Mutating a nanobody against an Actinomyces VRR-NUC domain protein

A tryptophan on a beta strand, with a histidine close by, was the most distinctive residue of this site on the VRR-NUC domain-containing protein from Actinomyces. The binder was a 121-residue nanobody. All structures and effects described here came from a structural model and, however plausible, were never verified by experiment.

Target sequence: MNEAAFQSQVVDLAKWCGWKVFHWPDSRRVTQPGWPDLVFVRAPEFFCAELKTNTGRLSKDQVQVLSELQDSGIEVHVWRPKDLHAITARLRH

Starting nanobody: QVQLQESGGGLVQAGGSLRLSCAASGTIDEILKMGWYRQAPGKEREFVAAILLGGTTSYADSVKGRFTISRDNAKNTVYLQMNSLKPEDTAVYYCAVLAILEGETPLRNYWGQGTQVTVSS

Here is the predicted structure of the unmutated complex.
């Protein structure tokens, strides 16, 4: 499954589970590279996820930003199509 | 589960060197960061050094130029080469790993039990 198809599936599932989902369509227009693909909000809950194919690698910038978000107390995930069961569990929580 | 095995601590004279190692094992999907923290008696735990998956390193100001962090991704092992040791470097050194476990998705920190480093004058 390519990343775009995976993202569409995740976004649809999240909306079904009552989340607002924020997506950055053009990373070249940000002040810092490496921000996670998706942000999920369902007050009082908030978390971020980076989406990859099952074999896709995190870039150096993504690793840096995810680490800093975690250090700041933000819930962060790396989601791949193989994780669909865990993704569903988190979104339905 | 994650197990962190620290080694390489001990007693050394000021000006000497030590190399710490920490091997991570268990049901680990991916390790994004490996690093070292230290805690001296009566002080809070403080950051020493970290190395990210892509190789980017960071150091506390007090150790820059004296300590070098590296990792062996094939062995899931992080190393801390400590040169020009001072009595103020005396502490318990803790390995820390930011990882995702198999079957889970959140990034979490995992900690070792610590290894004592004592620098005598």
């Amino acid at each position: 499954m390519n990343e775009a198809a995976f993202q569409s599936q995740v976004v649809d599932l999240a909306k079904w589970c009552g989340w607002k989902v924020f997506h950055w369509p053009d990373s070249r227009r940000v002040t810092q590279p490496g921000w996670p693909d998706l942000v999920f909000v369902r007050a009082p809950e908030f978390f971020c996820a980076e989406l990859k194919t099952n074999t896709g690698r995190l870039s150096k910038d993504q690793v840096q930003v995810l680490s800093e978000l975690q250090d700041s107390g933000i819930e962060v995930h790396v989601w791949r199509p193989k994780d669909l069961h865990a993704i569903t569990a988190r979104l339905r929580h | 589960q994650v197990q962190l095995q620290e080694s390489g601590g001990g007693l050394v004279q000021a000006g000497g060197s030590l190399r710490l190692s920490c091997a991570a094992s268990g049901t680990i999907d991916e390790i994004l960061k490996m690093g070292w923290y230290r805690q001296a008696p009566g002080k809070e735990r403080e950051f020493v050094a970290a190395i990210l998956l892509g190789g980017t390193t960071s150091y506390a100001d007090s150790v820059k130029g004296r300590f070098t962090i590296s990792r062996d991704n094939a062995k899931n092992t992080v190393y801390l080469q400590m040169n020009s040791l001072k009595p103020e470097d005396t502490a318990v050194y803790y390995c820390a790993v930011l990882a995702i476990l198999e079957g889970e998705t959140p990034l979490r920190n995992y900690w070792g039990q610590g290894t004592q480093v004592t620098v005598s004058s």

Numbering runs sequentially along each chain, without an antibody scheme. The target offered a helical face from Lys60 to Asp71, with Leu58 nearby, and a strand from Val76 to Trp79. The nanobody's CDR1 and CDR2 lay mainly against the helix, while CDR3 reached both helix and strand. Every mutation was in the nanobody, and each candidate was compared with the baseline, the best design up to that point.

1. When introduced into CDR2, p.Leu52Asn was predicted to impair binding severely. Leucine had packed against the target's Val63 and Gln64, whereas asparagine only grazed Lys60 and Val63. A shorter, polar side chain was presumably a poor cover for the greasy valine, so the starting design remained the baseline.

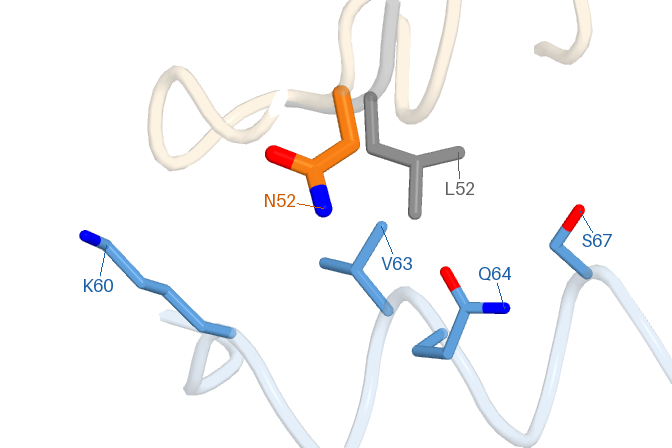
The p.Leu52Asn mutation near target Lys60, Val63, Gln64 and Ser67, with the old side chain gray, the new one orange and target residues blue, as in all close-ups. Each close-up shows one of several predicted models, with close polar atoms joined by dashes; the description keeps to bonds found in a majority of the models.

2. The p.Thr105Ile variant, in CDR3, was predicted to bind less strongly and was dropped. Threonine had hydrogen bonded to the target's His77 and Trp79 while packing against both and Asp83. Isoleucine kept that packing and extended it to Ala86 and Arg90, but retained only a backbone hydrogen bond to His77. The extra surface apparently could not repay the loss of the hydroxyl.

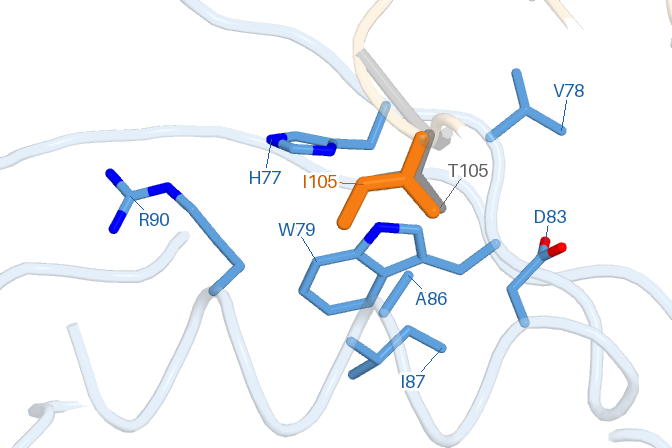
The p.Thr105Ile mutation among target His77, Trp79, Asp83, Ala86 and Arg90.

3. What p.Glu30Ile and p.Lys33Arg together did to predicted binding was improve it, making this CDR1 double mutant the baseline. Position 30 traded a salt bridge with the target's Arg80 for a light touch on Leu58. Arg33 kept lysine's salt bridge to target Asp71 but lost its hydrogen bond to Ser67. These contacts did not explain the gain, and neither mutation could be credited alone.

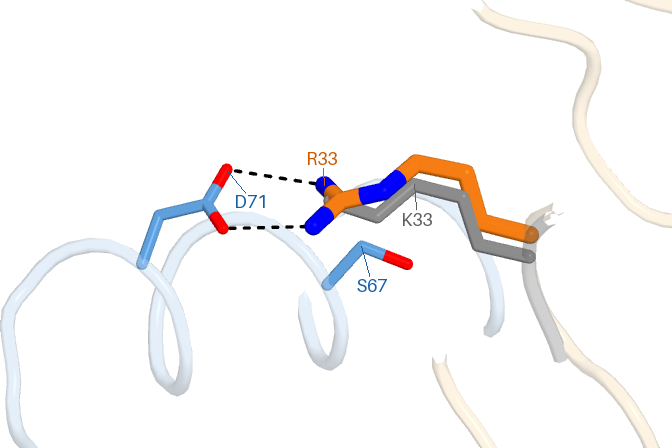
The p.Lys33Arg mutation beside target Ser67 and Asp71.

4. With p.Leu53Val in CDR2, modelled engagement with the target remained steady, and the baseline stood. Valine packed on the target's Val63 as leucine had, although the nanobody's Leu32 slipped off target Leu66. A smaller hydrophobic side chain seemed sufficient here.

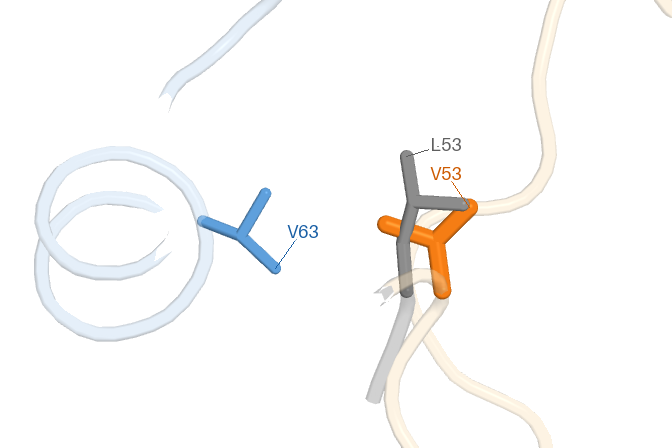
The p.Leu53Val mutation next to target Val63.

5. Introducing p.Leu32Ile into CDR1 had essentially no predicted effect on binding, so it was not kept. Leucine had rested on the target's Leu58, Val63 and Leu66, while its branched isomer merely brushed Leu58, Val63 and Ser67. That the looser fit cost so little suggested this hydrophobic patch was forgiving about shape.

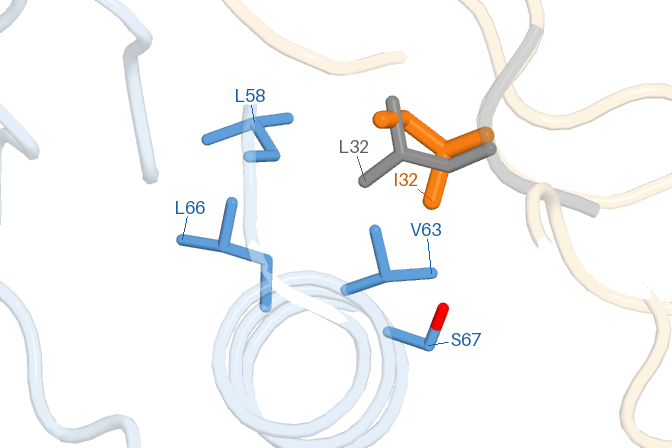
The p.Leu32Ile mutation facing target Leu58, Val63, Leu66 and Ser67.

6. The p.Leu98Val variant, in CDR3, was expected to bind more weakly and was set aside. Leucine had spanned the target's Ser67 and Gln70, but valine reached only Gln70. Elsewhere, the nanobody's Arg33 settled on Ser67 and its Leu107 on Gln70 and His77, while its Leu32 lost Leu66. The rearrangement apparently did not make up for leucine's longer reach.

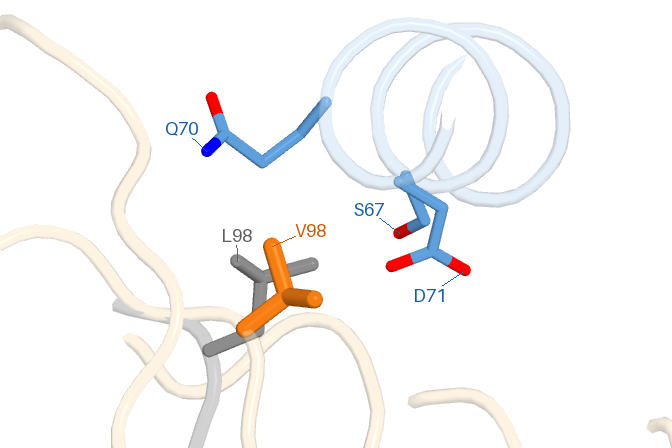
The p.Leu98Val mutation near target Ser67, Gln70 and Asp71.

7. Combining p.Arg33Asp with p.Gly54Ala sharply reduced predicted binding, and both were discarded. The model could no longer place the nanobody reliably. Arg33 had paired with the target's Asp71, and Gly54 had just skimmed target Lys60. Putting one carboxylate opposite another was the obvious suspect, though the alanine's share was not tested separately.

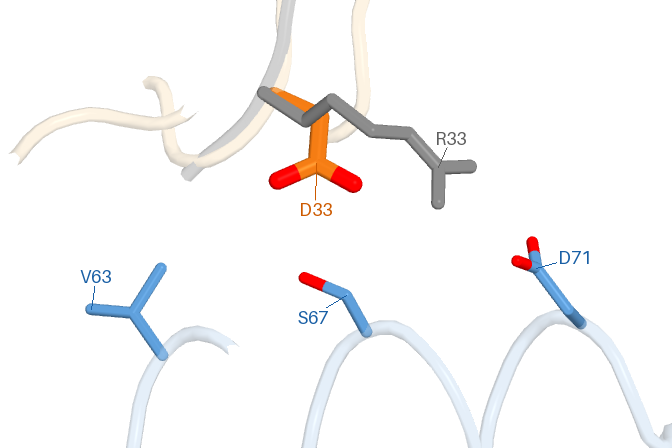
The p.Arg33Asp mutation, laid onto the earlier design's pose, with target Val63, Ser67 and Asp71.

8. The p.Gly54Ser variant's grip on the target was expected to stay about the same, leaving the baseline unchanged. Serine packed against the target's Lys60, which glycine had hardly reached, and the nanobody's Leu107 and Asn109 picked up contacts with target Gln70. A small neutral side chain seemed to fit this CDR2 position, but the added contacts brought no clear benefit.

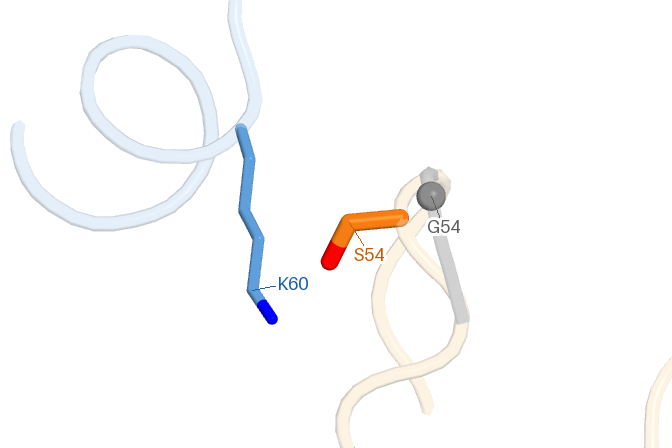
The p.Gly54Ser mutation beside target Lys60.

9. When introduced together, p.Leu32Glu and p.Ile100Phe were predicted to damage binding badly, with no dependable bound arrangement, and neither was retained. Leu32 had covered the target's Leu58, Val63 and Leu66, and Ile100 in CDR3 had packed on target Val78. Burying a charge in the hydrophobic patch could have been responsible, as could crowding the strand with an aromatic ring.

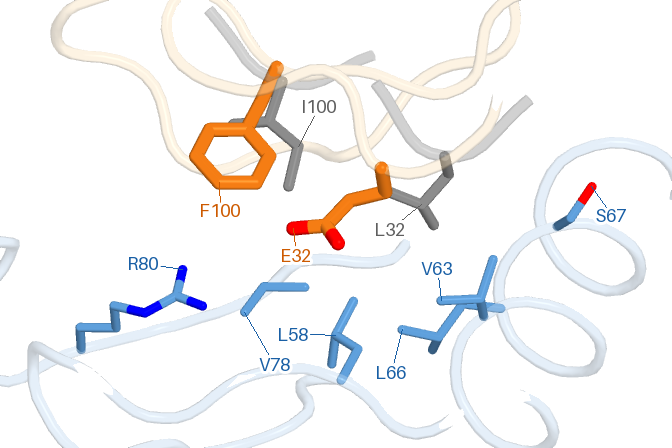
The p.Leu32Glu and p.Ile100Phe mutations with target Leu58, Val63, Leu66 and Val78.

10. The variant carrying p.Leu32Ile and p.Leu53Met was computed to bind about as strongly as the baseline, which stayed in place. Ile32 again made only glancing contact with the target's Leu58, Val63 and Ser67, and Met53 took over leucine's packing on Val63. The nanobody's Asp29 also gained a salt bridge to target Arg80, to no evident advantage. Both mutated positions appeared to accept conservative hydrophobic swaps.

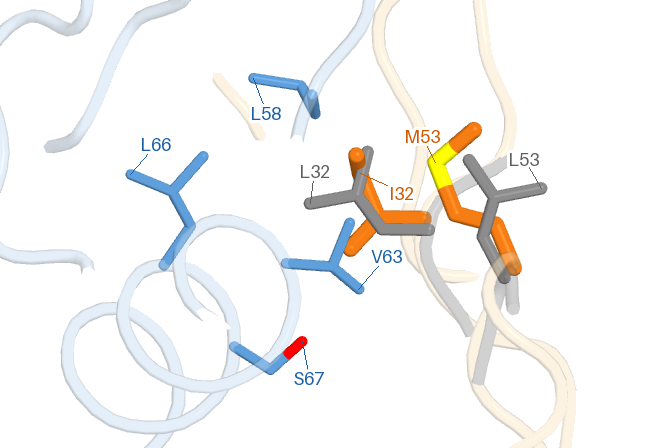
The p.Leu32Ile and p.Leu53Met mutations around target Leu58, Val63, Leu66 and Ser67.

11. The modelled effect of p.Asn109Arg, in CDR3, was to improve binding, and this candidate became the baseline. Asparagine had scarcely met the target's Gln70, whereas the longer, positively charged arginine formed a salt bridge with Asp71. That aspartate now had two nanobody partners, Arg33 and Arg109, which plausibly accounted for the gain. The nanobody's Leu107 also came to pack on target Gln70.

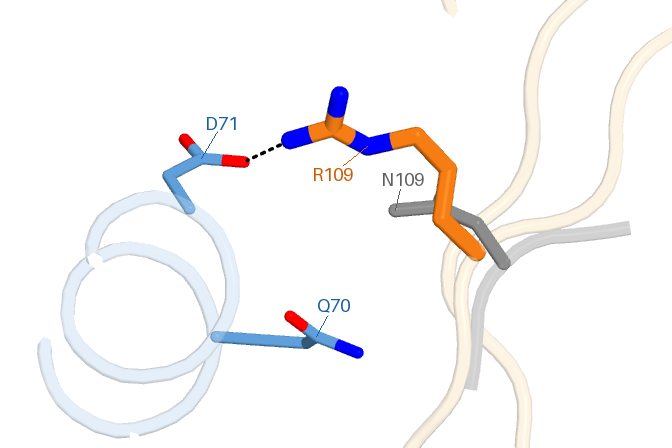
The p.Asn109Arg mutation near target Gln70 and Asp71.

12. With p.Leu107Asn, predicted engagement with the target faded drastically, and the mutation was rejected. Leucine had packed on the target's Leu66, Gln70 and Val76, where helix met strand, while backbone hydrogen bonds tied it to Gln70 and Val76. Asparagine yielded no trustworthy complex. I inferred that this side chain served as a hydrophobic anchor that also held the CDR3 backbone in position.

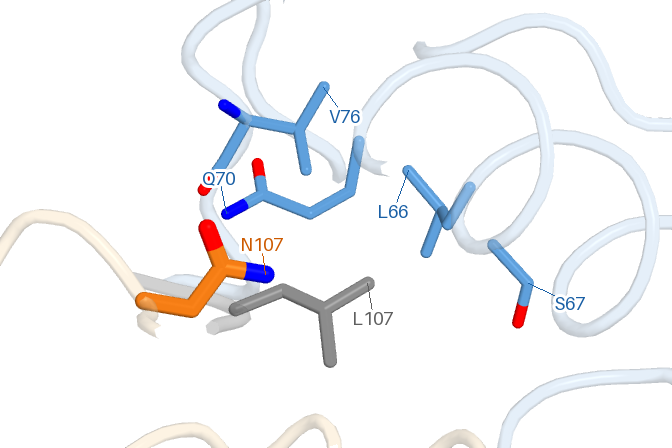
The p.Leu107Asn mutation among target Leu66, Ser67, Gln70 and Val76.

13. Introducing p.Thr105Tyr and p.Pro106His into CDR3 was predicted to impair binding heavily, so the baseline held. Thr105 had hydrogen bonded to the target's His77 and Trp79 and paired backbone to backbone with Val78, while Pro106 had leaned on His77. With both replaced, the model found no convincing docking. Two bulky rings and the loss of proline's rigidity may have disrupted the fit along the strand.

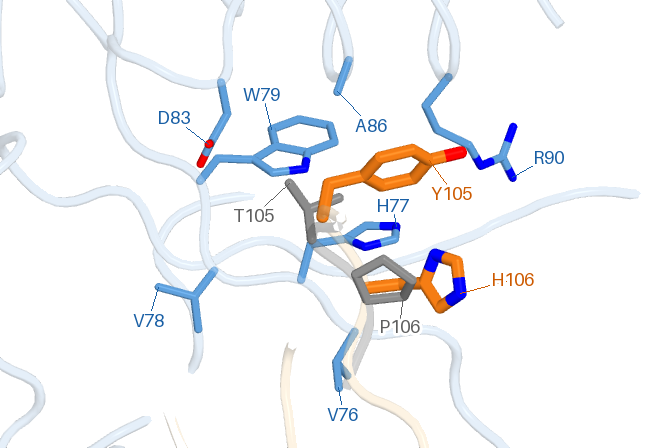
The p.Thr105Tyr and p.Pro106His mutations along target Val76, His77, Val78 and Trp79.

14. The p.Arg33Pro variant was expected to bind far less strongly and was not carried forward. Proline could not reproduce arginine's salt bridge to the target's Asp71, and the nanobody's placement became uncertain. Arg109 was not enough to compensate. Because proline also constrains the backbone, the loss might have reflected a distorted CDR1 as well as the missing charge.

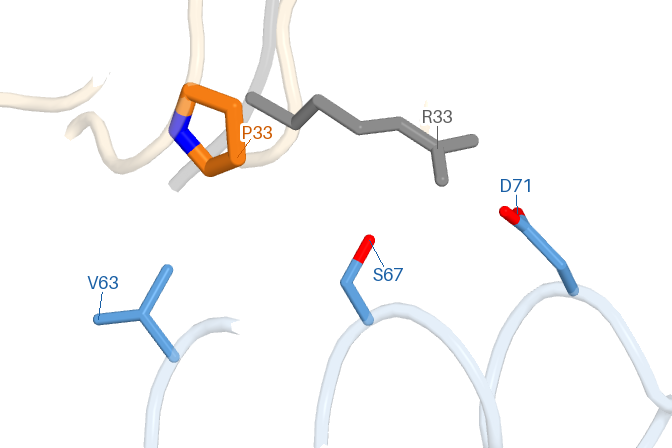
The p.Arg33Pro mutation near target Val63, Ser67 and Asp71.

15. What p.Leu32Met did to predicted binding was essentially nothing, and leucine stayed. Methionine preserved the packing on the target's Leu58 and Val63 but gave up Leu66. As with isoleucine, a nonpolar side chain of similar size seemed adequate without touching the whole patch.

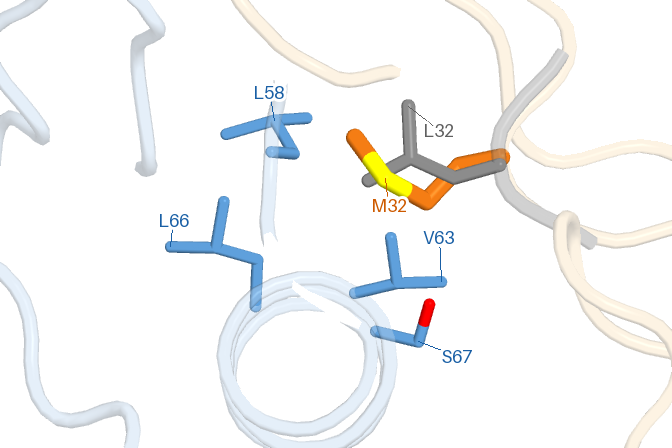
The p.Leu32Met mutation facing target Leu58, Val63, Leu66 and Ser67.

16. With p.Arg33Tyr and p.Thr105Arg, computed engagement with the target fell steeply, and the pair was abandoned. No credible bound structure emerged. Tyrosine removed a positive partner of the target's Asp71, while arginine put a long, charged chain where threonine had nestled against His77, Trp79 and Asp83. Both positions had been sensitive before, so the blame could not be divided.

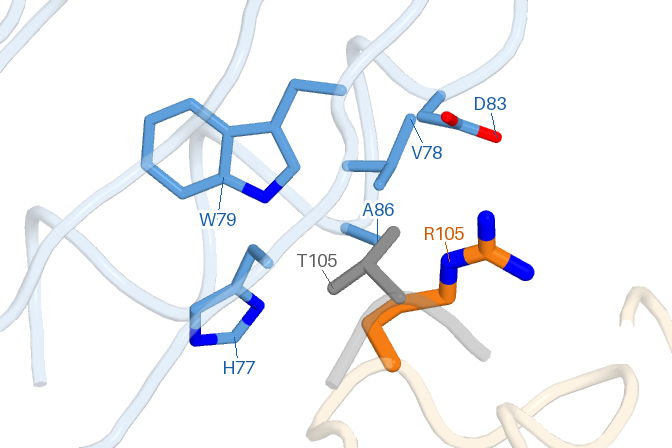
The p.Thr105Arg mutation, laid onto the earlier design's pose, with target His77, Val78, Trp79 and Asp83.

17. When introduced together, p.Ile30Gly and p.Leu53Ile greatly weakened predicted binding, and the baseline was retained. Ile53 still packed on the target's Val63, while Gly30 lost isoleucine's faint contact with target Leu58. Such small contact changes did not account for the drop. Since position 53 had accepted valine and methionine, I suspected that glycine loosened CDR1, although no candidate isolated it.

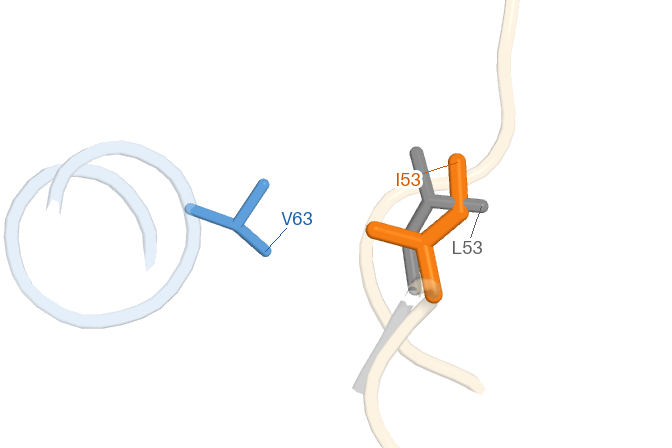
The p.Leu53Ile mutation next to target Val63.

18. The p.Gly54Asp variant was predicted to bind much more weakly and was not adopted. Aspartate packed against the target's Lys60, which glycine had only skimmed, but formed no salt bridge. Meanwhile, the nanobody's Leu53 lost target Val63 and its Leu107 lost target Val76. Given that serine was tolerated, the larger, charged group may have shifted the nanobody off its hydrophobic contacts.

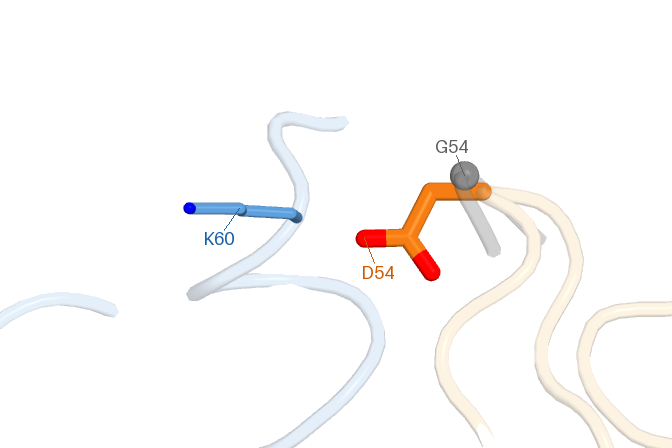
The p.Gly54Asp mutation beside target Lys60.

The best design overall was candidate 11, carrying p.Glu30Ile, p.Lys33Arg and p.Asn109Arg. It was predicted to bind far better than the starting nanobody, with a confidently modelled interface.

Final nanobody: QVQLQESGGGLVQAGGSLRLSCAASGTIDIILRMGWYRQAPGKEREFVAAILLGGTTSYADSVKGRFTISRDNAKNTVYLQMNSLKPEDTAVYYCAVLAILEGETPLRRYWGQGTQVTVSS

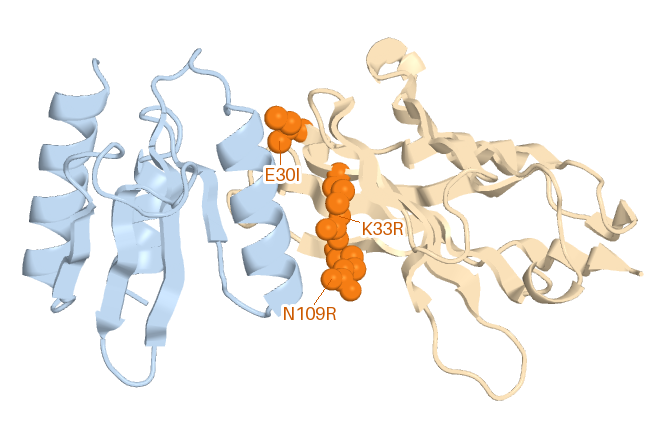
The whole final complex, with the target pale blue, the nanobody pale orange and side chains that differ from the start as orange spheres.

For this target, the predictions favored positive charge facing Asp71, supplied by arginines at nanobody positions 33 and 109. They also favored leucines at 52, against target Val63 and Gln64; at 98, across Ser67 and Gln70; and at 107, between Leu66 and Val76. Along the strand, the preferred arrangement was the small, hydrogen-bonding Thr105 against target His77 and Trp79, flanked by Pro106 and Ile100, though those two were never varied alone. Nanobody positions 32 and 53 accepted several hydrophobic side chains, and 54 suited glycine or serine.

The predictions argued against asparagine at nanobody position 52 or 107, valine at 98, isoleucine at 105, proline at 33 and aspartate at 54. Acidic residues at 32 or 33, aromatic or long charged residues at 105 and glycine at 30 also looked risky, although each appeared only in a double mutant.